User: What chemical problem does this site on tRNA-specific adenosine deaminase, from the Bacteroidota/Chlorobiota group, pose for a 94-residue minibinder?

Target: MEQHHKFMRQALDCATQSLRTGDVPIGAVIVHEGRVIGKGWNQVEKLQDASAHAEIIAISSASDALQEKYLTASTLYVTIEPCTMCAGAIELARIPRVIFGAQEPKTGACGSIRSILGPESGPNASAREVYGGILEDECATLMKTFFQGLRHGSKEG

Starting binder: MSEEKERLARRIIQAILILEFIAKGGKPYSDEEFDELEKEVMKAASGDDDDDEEVKKRLRKKGLKLYRKKRKEDGVDDDEADKDFEKVLKNFGF

In silico complex, binder last:
């Protein structure tokens, strides 16, 4: 629990970087042997790339650091529940543990709209340990505040 | 610096970035602008006072000052800047 909080705080620090470019503030880190080896943050707006999610960037970063395409001894920490695309990328990278902060009720694929990862996802799912709730309130508050700011800026009635 | 002070400082940085994105229509912060913002906020968090409420007050005051400065560059007066800043900080528990 306390070690998970440490790494989720680093994912939250990454999420702050998304704000520099007006991106939805989602961050991720990948941990291997107790060390962060990959970092990512949402850069959809920065890169004009709909797939430039925090998880995708963190996976690429970790694979580069290890010079390996599979992350079979790594844990992914992400501030918001992975969507379908990112759950698929996690599966392809063979990451065995995924820990997230807050649920994403509209697009979340790790328990919200569907469950692509974990034991109920079938025999071929790579991630066998998937759970959320780590620094949940902090992760959720950042997201809520960002979207409330967008509503205010659009002059809601 | 304590974990709570770092958390509070992060919230101020996030608040300013959110508000500047809205005000400027999504223009990015340069590395230099972000580094300066981070340095100023972390300096305010690292004072001798260990009382969390005093750190909050100091960080709130520093954040307002920094946000007013940025909004002046856009021709926005301090009263308008303050109203917007306070709404976001309320969500973050300041």
């Amino acid at each position: 629990m306390e070690q998970h909080h440490k790494f989720m705080r680093q994912a939250l620090d990454c999420a702050t970087q998304s704000l520099r470019t007006g991106d939805v503030p989602i961050g991720a880190v990948i941990v291997h042997e107790g060390r962060v080896i990959g970092k990512g943050w949402n850069q959809v707006e920065k890169l004009q790339d709909a797939s430039a999610h925090a998880e995708i960037i963190a996976i690429s970063s970790a694979s580069d650091a290890l010079q390996e395409k599979y992350l079979t001894a790594s844990t992914l920490y992400v501030t918001i529940e992975p969507c379908t695309m990112c759950a698929g990328a996690i599966e392809l990278a063979r990451i065995p543990r995924v820990i997230f902060g807050a649920q994403e009720p509209k697009t979340g694929a790790c328990g919200s709209i569907r469950s692509i990862l974990g034991p109920e996802s079938g025999p071929n799912a790579s991630a066998r340990e998937v759970y959320g709730g780590i620094l949940e309130d902090e992760c959720a508050t950042l997201m809520k505040t960002f979207f409330q700011g967008l509503r205010h800026g659009s002059k809601e009635g | 610096m304590s974990e709570e002070k770092e958390r509070l400082a992060r919230r101020i940085i996030q608040a300013i970035l959110i508000l500047e994105f809205i005000a400027k229509g999504g223009k990015p912060y340069s590395d230099e602008e972000f580094d300066e913002l981070e340095k100023e906020v972390m300096k305010a968090a690292s004072g001798d006072d260990d009382d969390d409420e005093e750190v909050k007050k100091r960080l709130r005051k520093k954040g307002l000052k920094l946000y007013r400065k940025k909004r002046k560059e856009d021709g926005v007066d301090d009263d308008e800047a303050d109203k917007d800043f306070e709404k976001v900080l309320k969500n973050f528990g300041f």

Advisor: The binder must cover a largely helical surface where greasy side chains lie close to acidic and basic ones. All structures and binding outcomes here are computed predictions, not measurements.

User: The first trial is Arg10→Lys + Ile22→His. Arg10 pairs with target Asp13 near target Arg9; Ile22 touches target Gly149 and Gly153. Does this variant bind less well than the start?

Advisor: No, it is predicted to bind far better and becomes the current lead. Lys10 keeps the salt bridge without crowding target Arg9, and His22 hydrogen-bonds to the backbone of target Phe146. Either change could explain the gain.

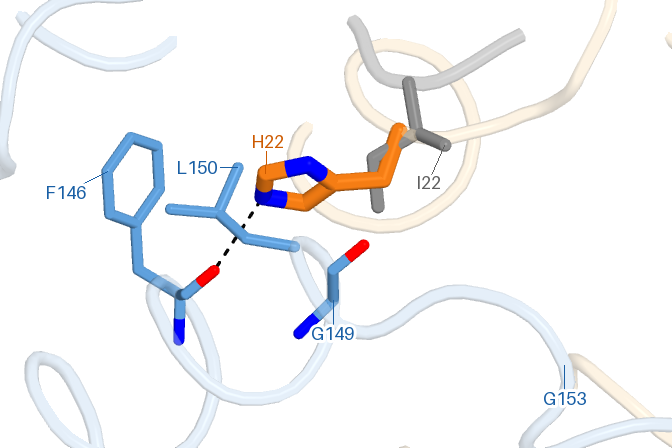
Ile22→His near target Phe146 and Gly149, with the old side chain gray, the new one orange and target residues blue. In every panel, a dashed line is a polar contact in that particular model; the description keeps to bonds found in a majority of the models.

User: Does Phe21→His + His22→Thr + Phe34→Tyr cost anything? The old residues touch target Gly22 and Phe146, Phe146 and Gly149, and Arg20, respectively.

Advisor: No, it gains predicted binding and takes the lead. His21 meets target Thr21 and Gly22, while Thr22 loses the backbone bond. Tyr34 adds target Gln17, and binder Tyr29 regains backbone bonding with target Arg20, which may compensate.

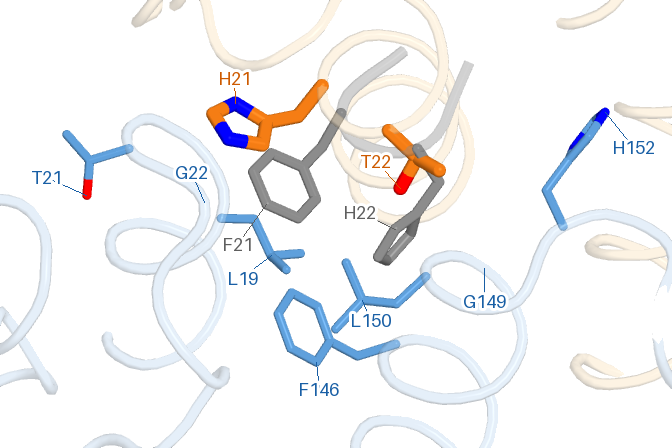
His22→Thr + Phe21→His near target Thr21, Gly22 and Gly149.

User: Assess whether Leu19→Ala + His21→Ile + Thr22→His + Pro28→Leu damages binding. Binder Leu19 has no steady contact, Pro28 grazes target Arg20 and Thr21, and the others sit as just described.

Advisor: It doesn't; predicted binding improves, making this the current lead. Ile21 covers target Leu19, Gly22 and Phe146, and Leu28 meets target Thr21. His22 bonds to the backbone of target Thr145 and Phe146 and touches Leu150. Better hydrophobic cover and these bonds plausibly outweigh binder Tyr29's lost hydrogen bonds.

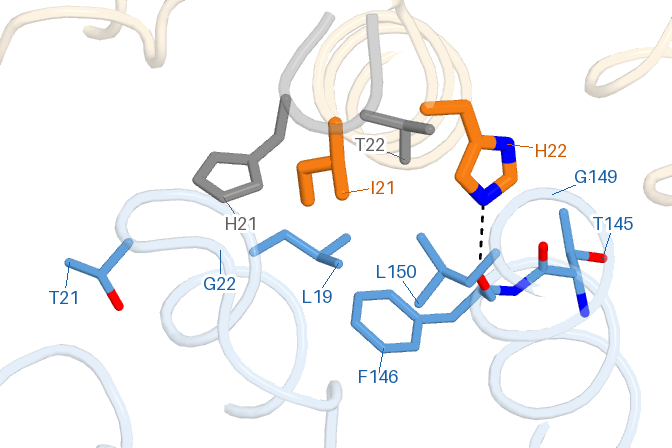
His21→Ile + Thr22→His near target Leu19, Thr145 and Phe146.

User: Gln14 hydrogen-bonds to target Thr16 and touches Leu19 and Leu142; Ile18 covers target Leu19, Thr145 and Phe146; Tyr29 grazes target Arg20. Does Gln14→Arg + Ile18→Leu + Tyr29→Asp bind less well?

Advisor: Yes, less well in the predictions, so the lead stands. Arg14 gains salt bridges to target Asp13 and Glu138 but leaves Leu142. Leu18 keeps the same partners, and Asp29 finds none. The new ion pairs may not repay the lost packing.

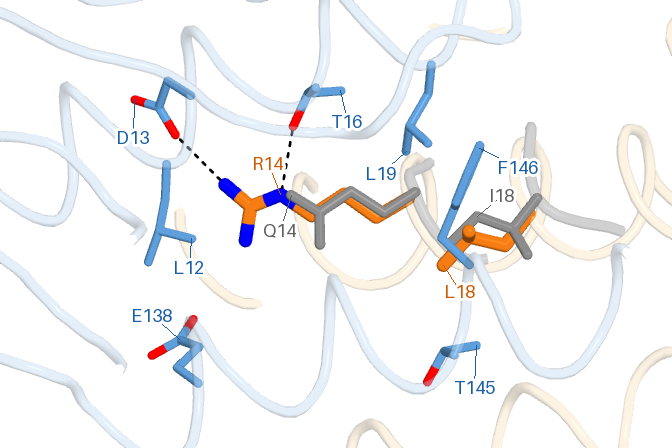
Gln14→Arg + Ile18→Leu near target Asp13, Leu19 and Glu138.

User: Does Arg11→Leu + Ile12→Met + Leu37→Met + Asp48→Glu cost anything? Only Arg11 has a steady contact, touching target Glu138 and bonding to its backbone.

Advisor: No, modelled binding improves, and all four changes join the lead. None of the new residues steadily touches the target, so the contacts don't explain the gain.

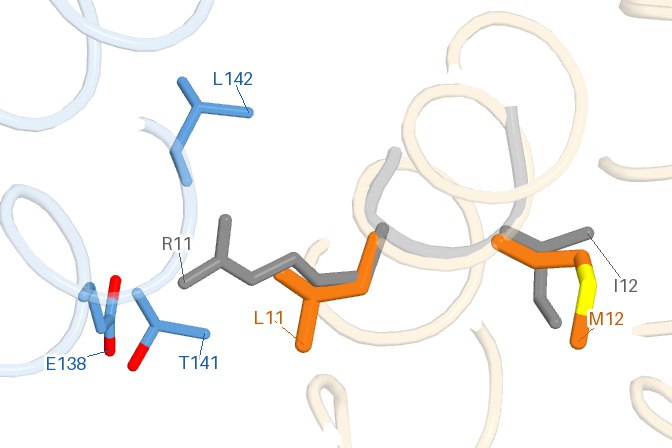
Arg11→Leu + Ile12→Met near target Glu138, Thr141 and Leu142.

User: Assess whether Arg7→Glu + Lys10→Thr + Lys24→Val + Phe92→Trp damages binding. Arg7 and Lys10 pair with target Glu138 and Asp13, Lys24 has no steady partner, and Phe92 rests on target Thr145.

Advisor: It does; predicted binding suffers badly, and the changes are dropped. No reliable bound arrangement emerges, so contacts can't be read. Removing both cations that face target acids is one possible cause.

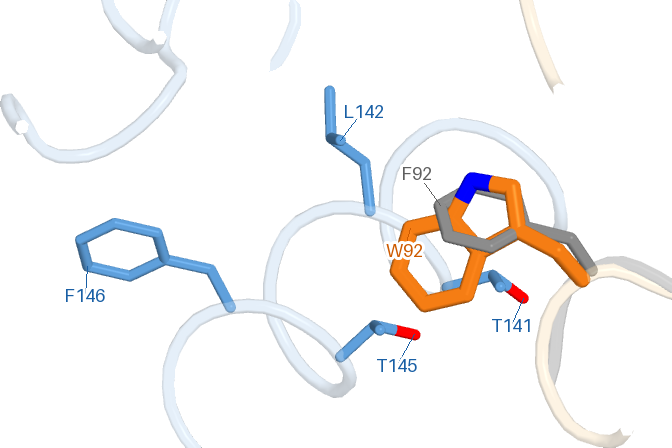
Phe92→Trp, overlaid on the earlier design's pose, near target Leu142 and Thr145.

User: Does Ile13→Thr + Gln14→Leu + Ile21→Leu + Phe92→Asp bind less well? Ile13 grazes target Thr16, Gln14 bonds to it, Ile21 covers target Leu19 and Phe146, and Phe92 meets target Thr145.

Advisor: Yes, it is predicted to bind far less well and is discarded. Its placement is too uncertain to interpret, though Leu14 cannot make glutamine's hydrogen bond and Asp92 puts charge where a ring was.

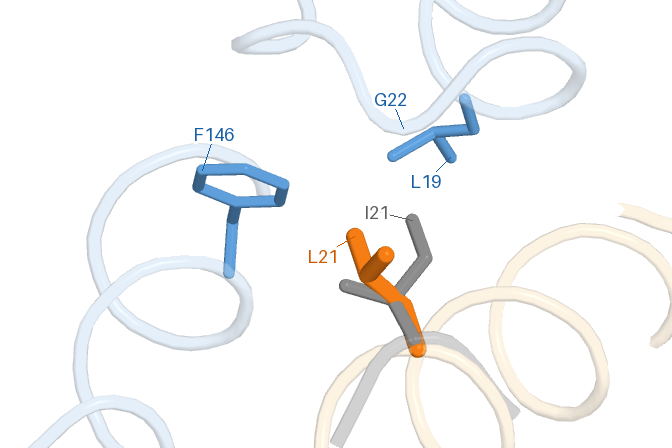
Ile21→Leu, superimposed on the earlier design's pose, near target Leu19, Gly22 and Phe146.

User: Does Lys10→Phe + Lys24→Phe cost anything? Lys10 pairs with target Asp13, while Lys24 has no steady contact.

Advisor: Yes, predicted binding is lost, and the lead stays. Phe10 still touches target Asp13 but cannot balance its charge. That seems the likelier cause, since Phe24 also stays off the target.

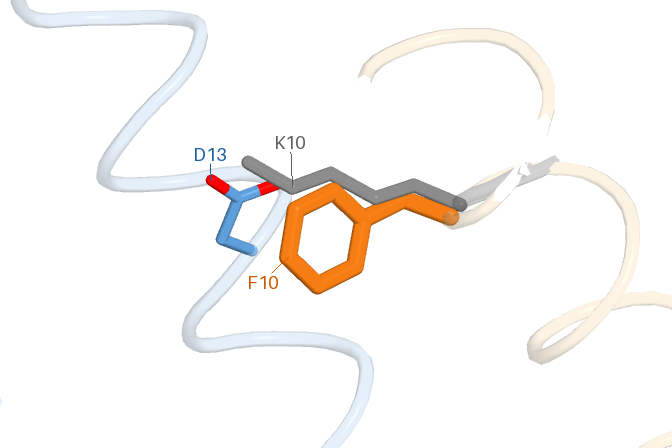
Lys10→Phe beside target Asp13.

User: Assess whether Leu17→Tyr + His22→Tyr damages binding. Leu17 rests on target Leu19; His22 bonds to the backbone of target Thr145 and Phe146 and touches Gly149 and Leu150.

Advisor: It does; computed binding falls sharply, so neither is kept. Tyr17 spreads onto target Thr16 and Arg20. Tyr22 bonds to the backbone of target Thr145 and Gly149, losing Phe146 and Leu150. The larger rings may fit poorly, despite new salt bridges from binder Asp35 and Glu38 to target Arg20.

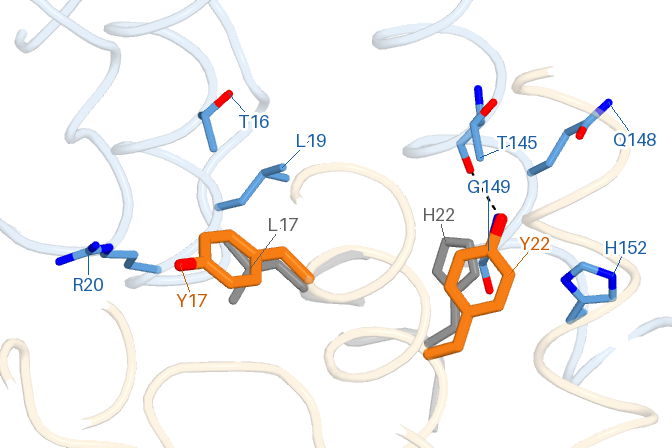
His22→Tyr + Leu17→Tyr near target Leu19, Arg20, Thr145 and Gly149.

User: Lys10 pairs with target Asp13, Ile21 covers target Leu19, Gly22 and Phe146, and Leu28 meets target Thr21. Does Lys10→Leu + Ile21→Leu + Leu28→Met bind less well?

Advisor: Yes, it is expected to bind less well, leaving the lead unchanged. Leu21 keeps the same partners, Met28 adds target Arg20, and Leu10 adds target Leu12 and Thr16. The extra packing probably can't replace Lys10's salt bridge, and binder His22 also loses target Leu150.

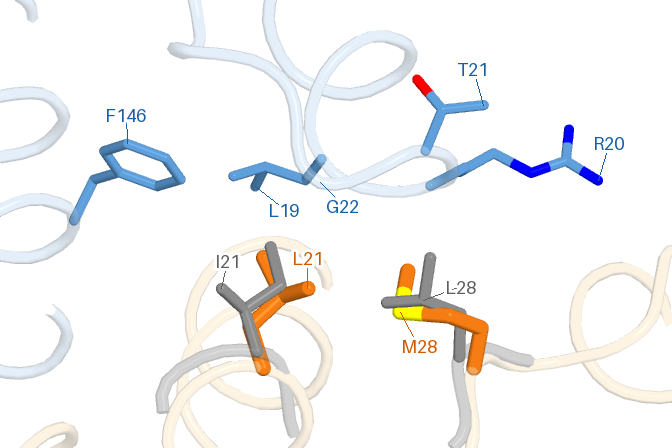
Ile21→Leu + Leu28→Met near target Leu19, Arg20, Thr21 and Phe146.

User: Does Arg7→His + Ile13→Lys + Ile18→Val + Ile21→Gln cost anything? Arg7 pairs with target Glu138, Ile13 grazes target Thr16, and Ile18 and Ile21 both cover target Leu19 and Phe146.

Advisor: Yes, much predicted binding is lost, and the variant is set aside. His7 trades the salt bridge for a hydrogen bond, and Lys13 only brushes target Asp13. Val18 no longer reaches target Phe146, and polar Gln21 scarcely engages. Uncovering the greasy patch likely contributes.

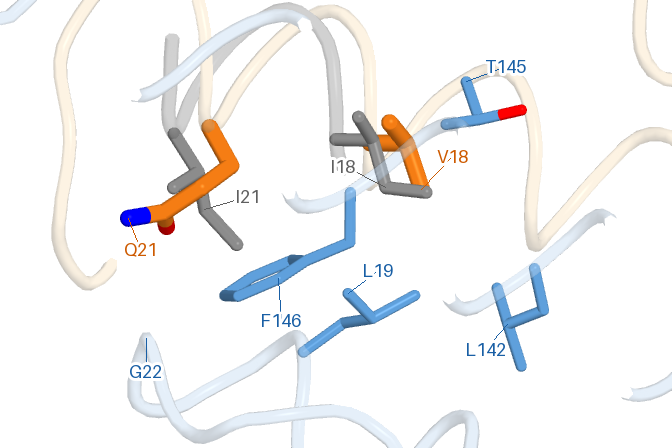
Ile18→Val + Ile21→Gln near target Leu19 and Phe146.

User: Assess whether Lys10→Arg + His22→Pro + Val88→Glu damages binding. Lys10 pairs with target Asp13, His22 bonds to the backbone of target Thr145 and Phe146, and Val88 grazes target Thr145.

Advisor: It does; modelled binding suffers, so the lead holds. The binder shifts, with Arg10 bridging target Asp13 and Glu138, Glu88 against target Thr145, and Pro22 touching only target Gly153. Proline cannot donate those hydrogen bonds and may distort the end of the binder's first helix.

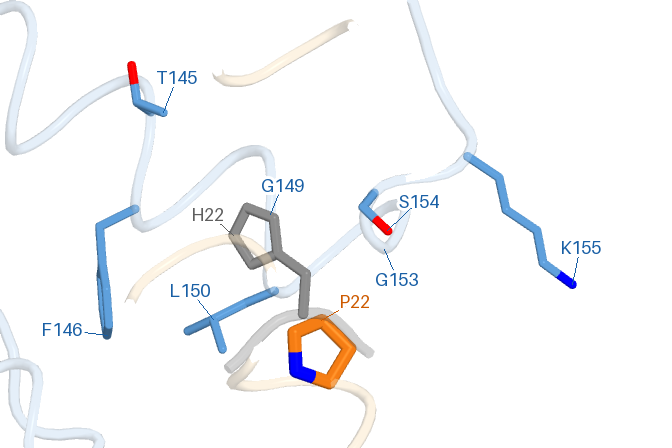
His22→Pro near target Thr145, Phe146 and Gly153.

User: Does Arg7→Asp + Lys10→Asp bind less well? Arg7 pairs with target Glu138 while lying against target Arg9, and Lys10 pairs with target Asp13.

Advisor: Yes, far less well by prediction, and it is dropped. Asp7 pairs with target Arg9 instead of Glu138, while Asp10 faces target Asp13 with like charge. This stretch of the target appears to prefer cations.

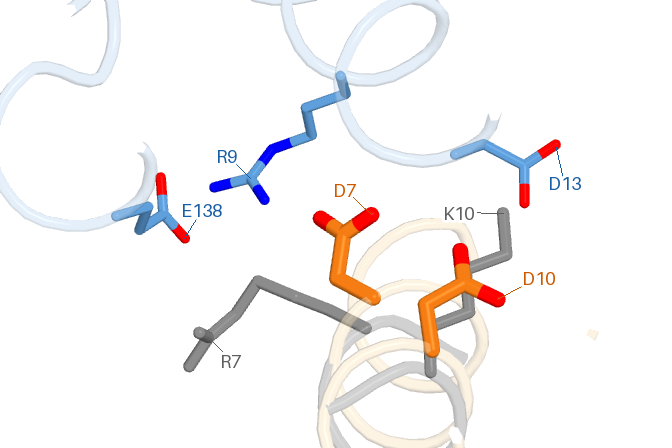
Arg7→Asp + Lys10→Asp near target Arg9, Asp13 and Glu138.

User: Does Lys10→Asn + Ile13→Glu + Ile18→Met + Tyr34→Val cost anything? In order, the old residues pair with target Asp13, graze Thr16, cover Leu19, Thr145 and Phe146, and touch Arg20.

Advisor: Yes, the predicted loss is large, and the lead remains. Asn10 hydrogen-bonds to target Asp13 and Thr16, and the other three keep their partners. Binder His22 loses target Leu150 and its bond to Phe146. That and the missing charge at position 10 may both matter.

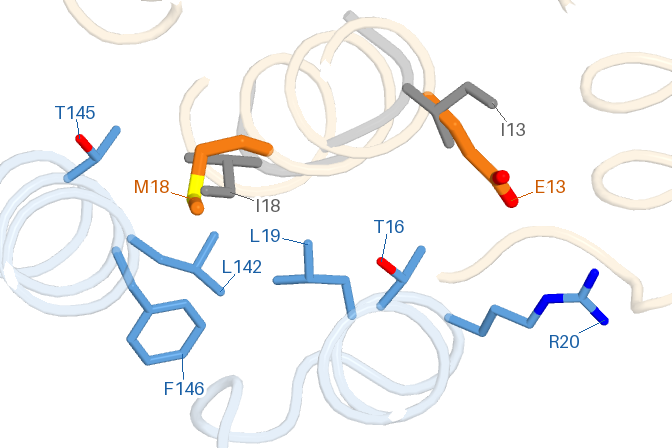
Ile18→Met + Ile13→Glu near target Thr16, Leu19 and Phe146.

User: Assess whether Gln14→Phe + Ile18→His + Lys24→Asp + Leu28→Trp damages binding. Gln14 bonds to target Thr16, Ile18 covers target Leu19 and Phe146, Lys24 has no steady partner, and Leu28 meets target Thr21.

Advisor: It does; predicted binding drops steeply, with no dependable model of the complex, so nothing carries forward. Bulky or polar rings may disrupt the central packing, but no single change can be blamed.

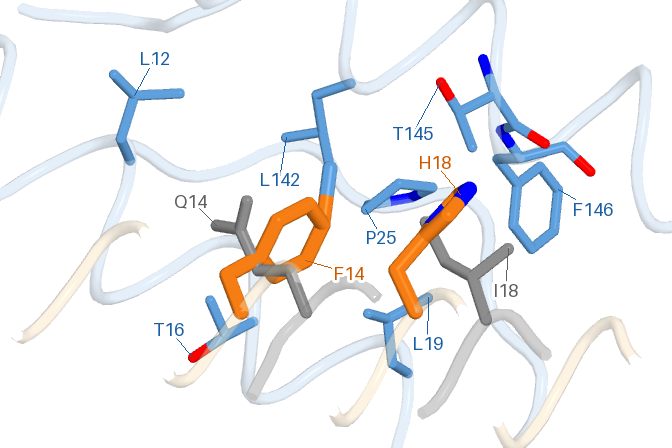
Gln14→Phe + Ile18→His near target Thr16, Leu19 and Phe146.

User: Which design is best overall, and what does this target want?

Advisor: The lead from the fifth trial, predicted to bind far better than the start, with a confidently modelled interface.

Final binder: MSEEKERLAKLMIQAILIAEIHAKGGKLYSDEEYDEMEKEVMKAASGEDDDDEEVKKRLRKKGLKLYRKKRKEDGVDDDEADKDFEKVLKNFGF

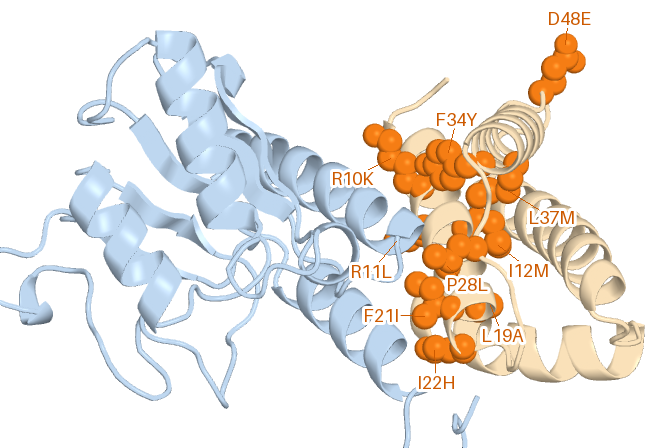
The whole final complex, with the target pale blue, the binder pale orange and side chains that differ from the start as orange spheres.

The changes always come in groups, so individual preferences are inferences. Along the binder's first helix, the predictions favor cations, Arg7 and Lys10, opposite target Glu138 and Asp13, then Gln14 to hydrogen-bond with target Thr16. They favor aliphatic Leu17, Ile18 and Ile21 over the greasy patch formed by target Leu19 and Phe146, and His22 to bond with the backbone of target Thr145 and Phe146.

At the edges, binder Leu28 meets target Thr21, binder Asp31 and Tyr34 hold target Arg20, and binder Asn91 and Phe92 meet target Thr145, with Asn91 also bonding to target Gln148.

The predictions argue against neutral or acidic residues at binder positions 7 and 10, replacing Gln14, smaller or polar residues at 18, and tyrosine or proline at 22. Extra salt bridges elsewhere do not rescue the variants that disturb this core.